Q: The target is an isochorismatase family protein from Kurthia: MNTILVIIDVQQKIMDVMYDTERSMNKMVQLIQGAKVVEWPIFLFEQYPKGLGPTAKEIQQLLPNIQPIAKTTFSAFENEEFKQTLRTFKQKPQIILCGIETHICVYQTAIQLLEAGYDVWCIAEATSARTSESQNIGLALIQQAGGKIANNELVLFNALKDAKHSKFKEISQLIK

The starting binder is a nanobody: EVQLVESGGGLVQAGGSLRLSCVASGISISGDIMAWYRQPPGNERDWVATIYKDDINYADSVKGRFTVSRDNAKNTLYLQMNSLEPEDTATYYCWDVQIRIWGQGTLVTVSS

Co-folded model of the target and the binder:
């Protein structure tokens, strides 16, 4: 199973007004660290960065060579470069989705990916919104549309499958 | 400092073969989604092939004639092109999907 991580709009200016920002940032960092250990390709999106600024430093530091994809659409799936990339896979990859806002860009991206037949896993603890209510609404609608609601430990251990996996110790240390 | 450099292009007669190389520096391309694209003269850039680990996919126009491979020790992506046709004439580009960089391209000209 081929898996990719898609990070939606985790820009400092947007994060500054999110609910429980410190916790969600820590979980996003943990997810990215895990994705690097298990060698998932990572796609990084930014909403209108000319006006909303760059991705938060905590994430930039983990992804020094990744060039963000700028968008003005709320759904990342509207981006033609990203859409074309997904079409070139022989088999549709599993999509691990995180970022902000849960009920706007994350939601719209998840819905369009699900409608296009992708297996979408939204990492609840690695999403956020301006209120917990909005986060919960976004997660509920993604689940109702057939998305899977997960956490870091779940998806990273799914990638390992076996405690004998060469990366088991690294992932276990990250999750602790 | 991160670069992709294509080489191996040239003039070849129809039915011939060429092997293109894309050498990466400043990063490891092991585990990256890599692709080959080509741009025929006066046309838009067309997708040729994508490799992600062992999952390799090809455009219909090149299936059975082109083979992508990767040598992680040399940090190099290859495109073996066999049974070349005049329609394969193009500048061939290597693309790293995550980093979103192109190489400079290498020209392949297939004469009839």
């Amino acid at each position: 199973m081929n898996t990719i991580l898609v990070i939606i709009d985790v820009q400092q200016k947007i994060m500054d007004v999110m609910y429980d920002t410190e916790r969600s940032m820590n979980k996003m960092v943990q997810l990215i660290q895990g994705a690097k250990v298990v060698e998932w390709p990572i796609f990084l999106f930014e909403q209108y960065p000319k006006g909303l600024g760059p991705t938060a430093k905590e994430i930039q530091q983990l992804l020094p060579n990744i060039q963000p994809i700028a968008k003005t659409t709320f759904s990342a799936f509207e981006n033609e470069e990203f859409k074309q990339t997904l079409r070139t896979f022989k088999q549709k990859p599993q999509i691990i989705l995180c970022g902000i806002e849960t009920h706007i860009c994350v939601y719209q991206t998840a819905i369009q990916l699900l409608e296009a037949g992708y297996d979408v896993w939204c990492i609840a603890e690695a999403t956020s919104a301006r209120t917990s209510e909005s986060q919960n609404i976004g997660l509920a609608l993604i689940q109702q549309a057939g998305g899977k609601i997960a956490n870091n430990e779940l998806v990273l251990f799914n990638a390992l499958k076996d405690a004998k996996h060469s990366k088991f110790k690294e992932i276990s240390q990250l999750i602790k | 400092e991160v670069q992709l450099v294509e080489s191996g292009g040239g003039l070849v007669q129809a039915g011939g073969s060429l092997r293109l190389s894309c050498v990466a520096s400043g990063i490891s391309i092991s585990g990256d989604i890599m692709a080959w694209y080509r741009q025929p003269p006066g046309n838009e850039r067309d997708w040729v092939a994508t490799i992600y680990k062992d999952d390799i996919n090809y455009a219909d126009s090149v299936k059975g004639r082109f083979t992508v491979s990767r040598d992680n020790a040399k940090n190099t992506l290859y495109l073996q092109m066999n049974s070349l046709e005049p329609e394969d004439t193009a500048t061939y580009y290597c693309w790293d999907v995550q980093i979103r960089i192109w190489g400079q391209g290498t020209l392949v000209t297939v004469s009839s």

Where does it sit?

A: Numbering each chain sequentially, it covers a hydrophobic target patch of Pro41, Phe43 and Phe89. Its CDR2 loop meets target Asn2, Thr88 and Lys90, while CDR3 reaches target Gln67, Ile69 and Glu81. All structures and binding outcomes here are predicted, not measured.

Q: What happens with tyrosine in place of binder Ile33 and glutamine in place of Thr50?

A: Ile33 rests on that patch, and Thr50 hydrogen-bonds to target Thr88. Predicted binding is far weaker, with no reliable placement of the binder. The larger side chains may crowd the interface.

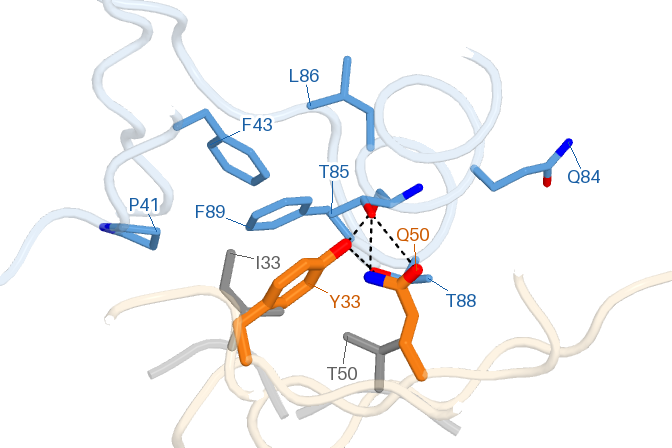
Tyr33 and Gln50 near target Phe43, Thr88 and Phe89, with old side chains gray, new ones orange and target residues blue. In every panel, a dashed line is a polar contact in that particular model; the discussion ignores those that don't recur across predictions.

Q: And tryptophan in place of Asn57, with aspartate in place of Val97?

A: Asn57 hydrogen-bonds to the backbone of target Thr88; Val97 touches target Phe43 and Thr85. Computed binding goes down sharply, and the docking is uncertain. Added bulk or a partly buried charge could be responsible.

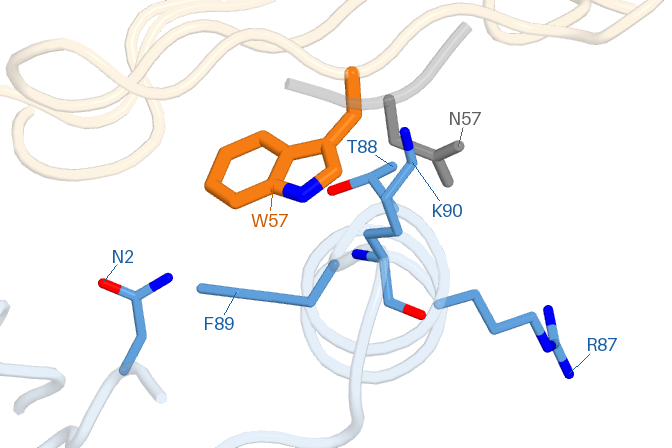
Trp57 near target Thr88, Phe89 and Lys90.

Q: What about tyrosine in place of Ile33, with aspartate in place of Tyr52?

A: Both original residues touch target Pro41 and Phe89, and Tyr52 also bonds to target Thr3's backbone. The pair is predicted to weaken binding. Tyr33 bonds to target Thr88 but leaves Pro41 and Phe43, while Asp52 only grazes the patch. Poorer hydrophobic coverage probably outweighs contacts gained elsewhere.

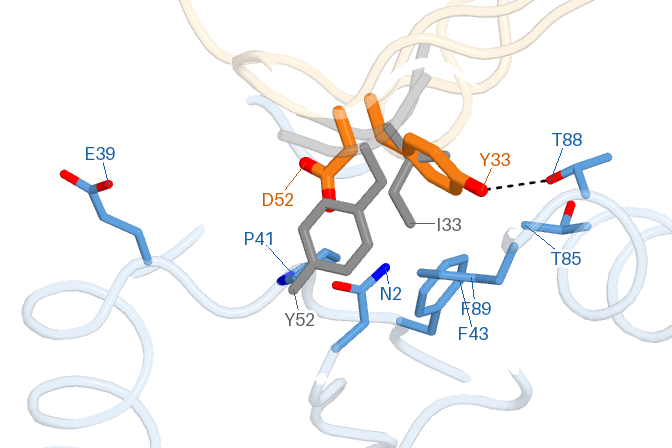
Tyr33 and Asp52 with target Pro41, Thr88 and Phe89.

Q: Leucine in place of Val97, and lysine in place of Arg100?

A: Val97 meets target Phe43 and Thr85. Arg100 lies against target Gln67 and Ile69, bonds to Pro68's backbone and forms a salt bridge with Glu81. This mutant's predicted binding is much weaker. Lys100 keeps the salt bridge but loses the backbone bond, and Leu97 loses target Phe43. Preserving charge and hydrophobicity seems insufficient when shape changes.

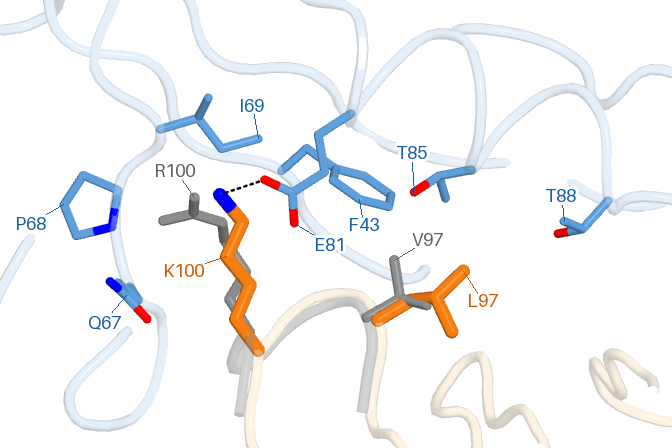
Leu97 and Lys100 with target Phe43, Pro68 and Glu81.

Q: What does leucine in place of Tyr52 do?

A: Tyr52 touches target Asn2, Pro41 and Phe89, besides bonding to Thr3. The swap is predicted to strengthen binding, so this mutant becomes the template for further swaps. Leu52 keeps the packing without the bond, while binder Thr50 gains target Phe89 and binder Lys53 bonds to target Glu39's backbone. Nonpolar contact appears to matter more here than the hydroxyl.

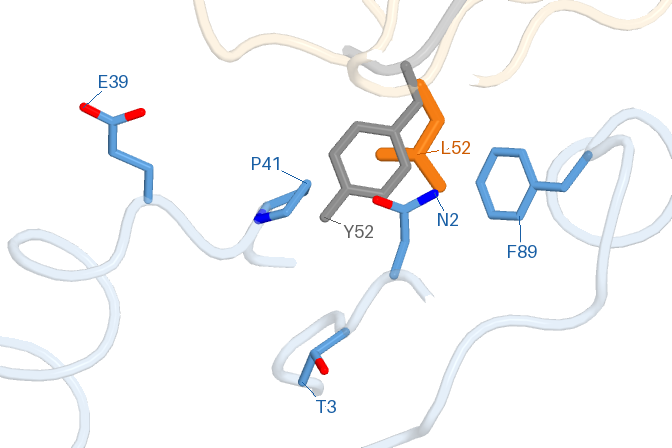
Leu52 with target Asn2, Pro41 and Phe89.

Q: How about lysine in place of Gln98 and leucine in place of Arg100?

A: Gln98 touches target Pro41 and pairs backbone to backbone with Gln67; Arg100 links target Pro68 and Glu81. Computed binding drops far below the template's. No dependable pose emerges, though leucine's inability to make arginine's polar bonds may contribute.

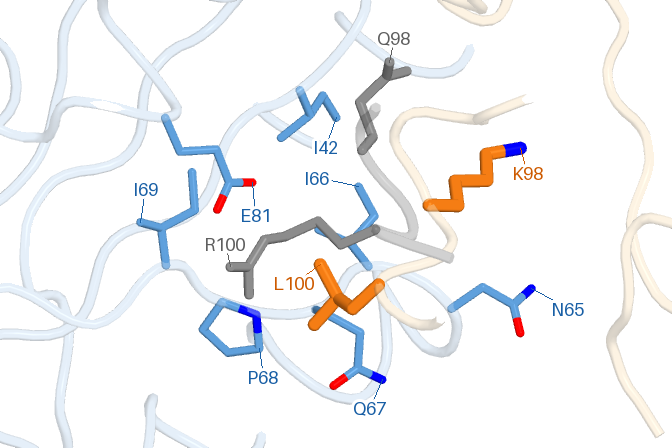
Lys98 and Leu100, overlaid on the template's pose, near target Gln67, Pro68 and Glu81.

Q: Valine in place of Asn57, with glutamate in place of Arg100?

A: Asn57 contacts target Thr88, Phe89 and Lys90, and Arg100 pairs with target Glu81. Predicted binding weakens greatly. The binder shifts, with Val57 touching only target Thr88 and Glu100 only target Ile69. Lost hydrogen bonds and repulsion from target Glu81 are plausible causes.

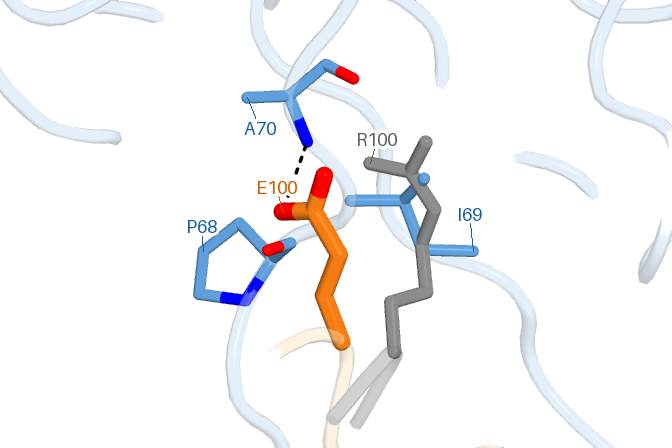
Glu100 near target Pro68, Ile69 and Ala70, with the template overlaid on the mutant's pose.

Q: And asparagine in place of Thr50?

A: Thr50 bonds to target Thr88 and touches Phe89. Computed binding goes down steeply. Asn50 keeps the bond but loses target Phe89, and binder Asp55 changes partners. Threonine's methyl group may help, but these modest changes hardly explain so large a loss.

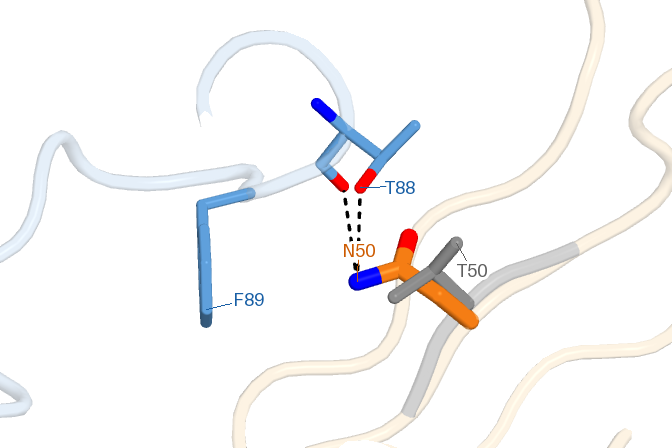
Asn50 with target Thr88 and Phe89.

Q: What about tryptophan in place of Leu52 and alanine in place of Ile99?

A: Leu52 meets target Asn2, Pro41 and Phe89; Ile99 meets target Asn65. Predicted binding is stronger, and this becomes the template. Trp52 keeps leucine's contacts and adds target Thr3, Ile4 and Pro93, whereas Ala99 makes only faint contact. Binder Asp55 trades its bond to target Asn2 for the backbones of Lys90 and Gln91. The broad indole ring probably helps, though neither swap is tested alone.

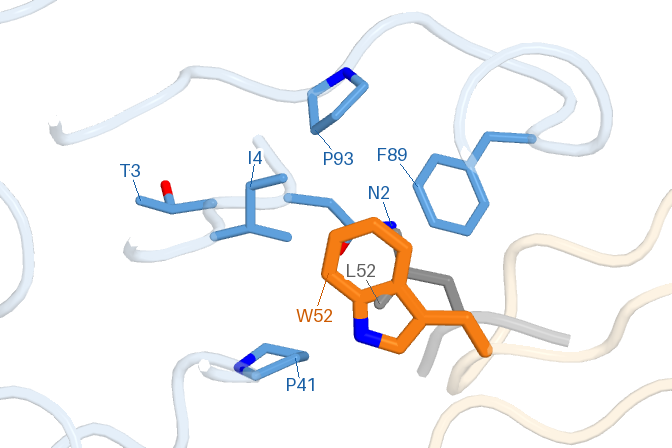
Trp52 with target Ile4, Pro41, Phe89 and Pro93.

Q: Asparagine in place of Arg100?

A: Arg100 still joins target Pro68 and Glu81. This swap is predicted to weaken binding. Asn100 bonds to the backbones of target Gln67 and Pro68, but the salt bridge disappears, as does binder Thr50's bond to target Thr88. Arginine's reach and charge both seem useful.

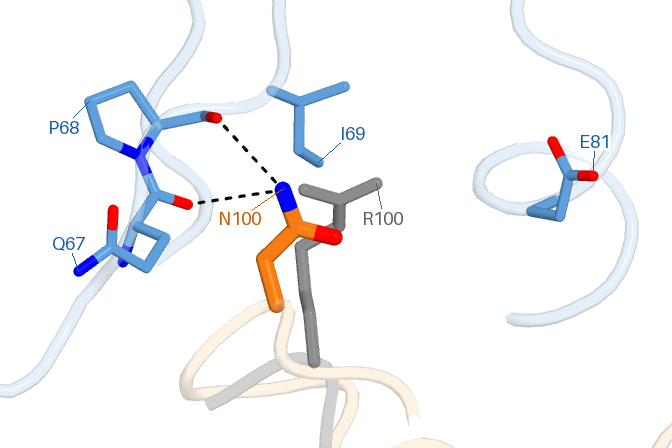
Asn100 with target Gln67, Pro68, Ile69 and Glu81.

Q: What comes of aspartate in place of Ile33?

A: Ile33 covers target Pro41, Phe43 and Phe89. Computed binding is about level, and the template stays. Asp33 scarcely reaches the target, but binder Trp52 picks up target Phe43, Thr85 and a bond to Thr88's backbone, perhaps compensating.

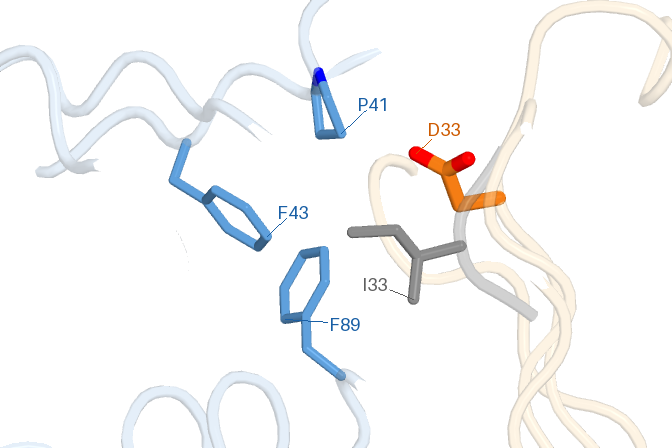
Asp33 with target Pro41, Phe43 and Phe89.

Q: And alanine in place of Val97?

A: Val97 sits against target Phe43 and Thr85. Predicted binding is essentially unchanged, so valine remains. Ala97 merely brushes both, suggesting this packing contributes little.

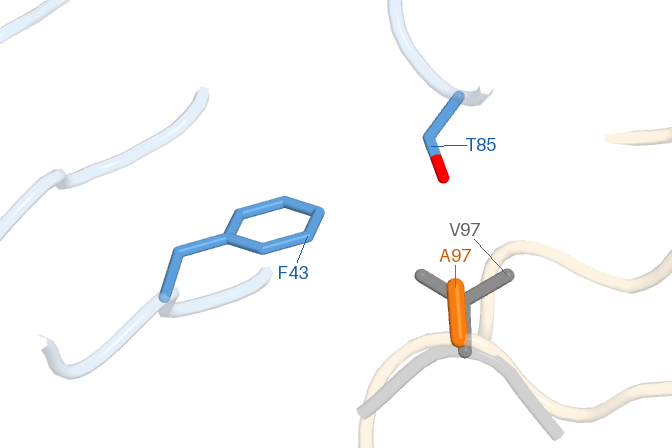
Ala97 with target Phe43 and Thr85.

Q: Isoleucine in place of Asn57, with asparagine in place of Gln98?

A: The originals bond to the target backbone at Thr88 and Gln67, respectively. The pair is predicted to weaken binding greatly. Ile57 touches target Thr88 and Lys90, and Asn98 touches target Pro41, but both bonds vanish, along with binder Asp55's bonds to the target backbone. Packing apparently cannot replace that network.

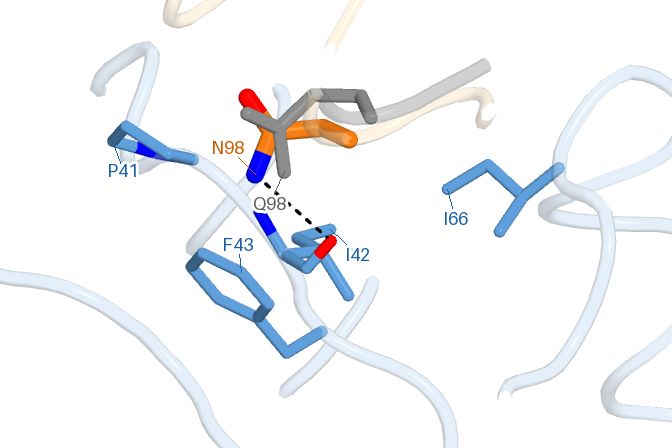
Asn98 near target Pro41, Ile42, Phe43 and Ile66.

Q: What about asparagine in place of both Asp32 and Gln98?

A: Asp32 has no consistent target contact; Gln98 has its backbone bond to target Gln67. Computed binding holds roughly steady, and the template is kept. Asn32 also lacks a steady partner, and Asn98 again touches target Pro41. That points to Ile57 as the previous mutant's likely problem.

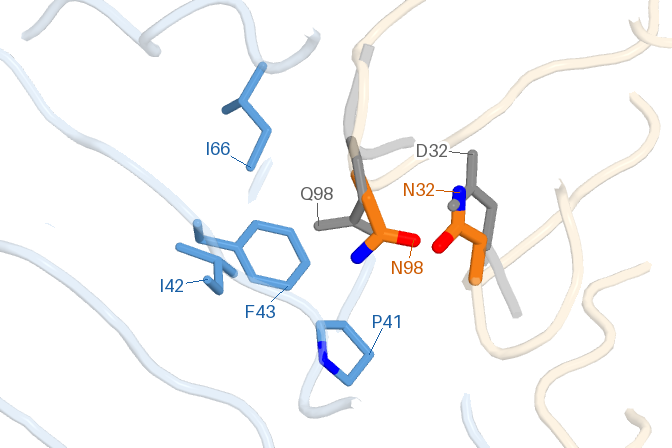
The Asn32 and Asn98 swaps, with target Pro41 and Phe43.

Q: Arginine in place of Thr50, and glutamine in place of Asn57?

A: Both originals bond to target Thr88 and touch Phe89. Predicted binding is weaker. Arg50 bonds to target Thr88's side chain and backbone, but Gln57 only leans on it, and binder Trp52 loses target Thr3, Ile4 and Pro93. The longer side chains may displace the ring.

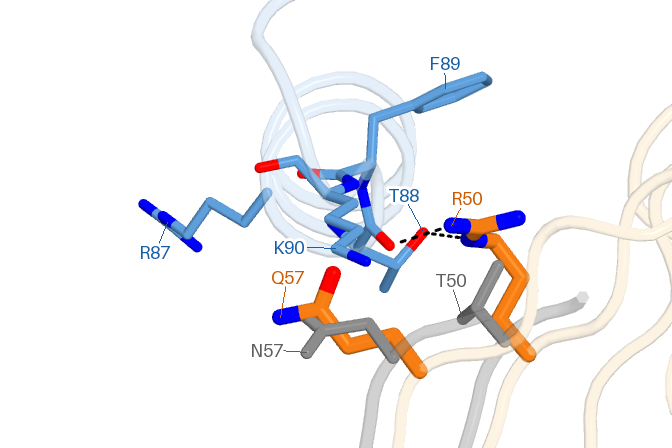
Arg50 and Gln57 with target Thr88, Phe89 and Lys90.

Q: And asparagine in place of Ile27?

A: Ile27 touches target Asn65. Computed binding stays about the same, and the swap is not kept. Asn27 hydrogen-bonds to that residue, while binder Asp55 loses its bonds to the target backbone, possibly offsetting any gain.

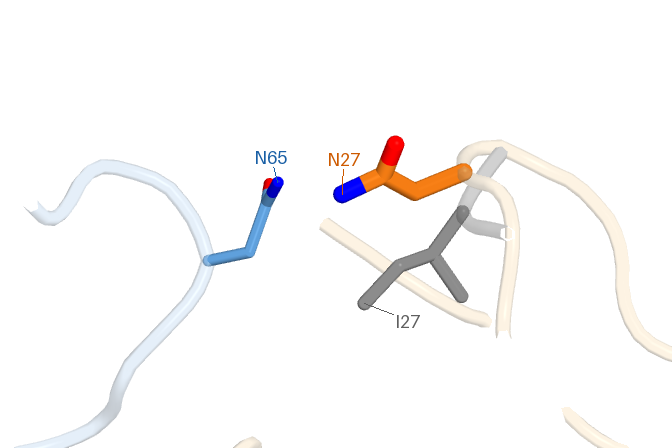
Asn27 with target Asn65.

Q: Which design comes out best?

A: The one with tryptophan in place of Tyr52 and alanine in place of Ile99. Its interface is confidently modelled, and its predicted binding is far stronger than at the start: EVQLVESGGGLVQAGGSLRLSCVASGISISGDIMAWYRQPPGNERDWVATIWKDDINYADSVKGRFTVSRDNAKNTLYLQMNSLEPEDTATYYCWDVQARIWGQGTLVTVSS

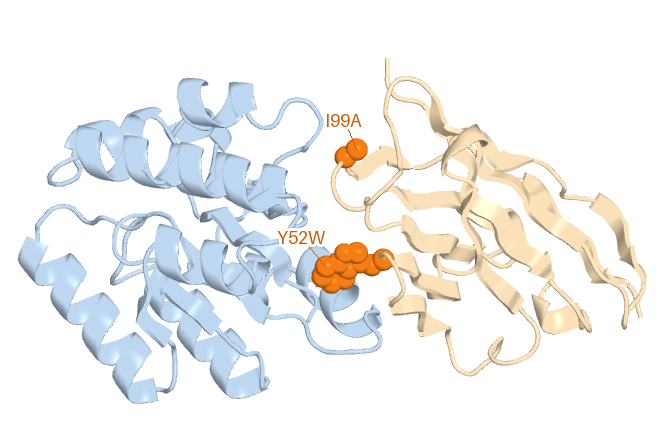
The final complex, target pale blue and binder pale orange, with Trp52 and Ala99 as orange spheres.

Q: So what does this target want from a binder?

A: The predictions favor a hydrophobic side chain at binder position 52, with tryptophan spanning target Ile4, Pro41, Phe89 and Pro93 in the best design. They favor compact polar residues, Thr50 and Asn57, bonding to target Thr88, and Arg100 reaching both target Pro68's backbone and Glu81. Binder positions 27, 32, 33, 97, 98 and 99 tolerate certain smaller or similar-sized residues. Avoid replacing Thr50, Asn57 or Arg100, since every mutant doing so has weaker predicted binding. Aspartate at 52, tyrosine at 33, and leucine or aspartate at 97 also look unfavorable, though that evidence comes only from paired swaps.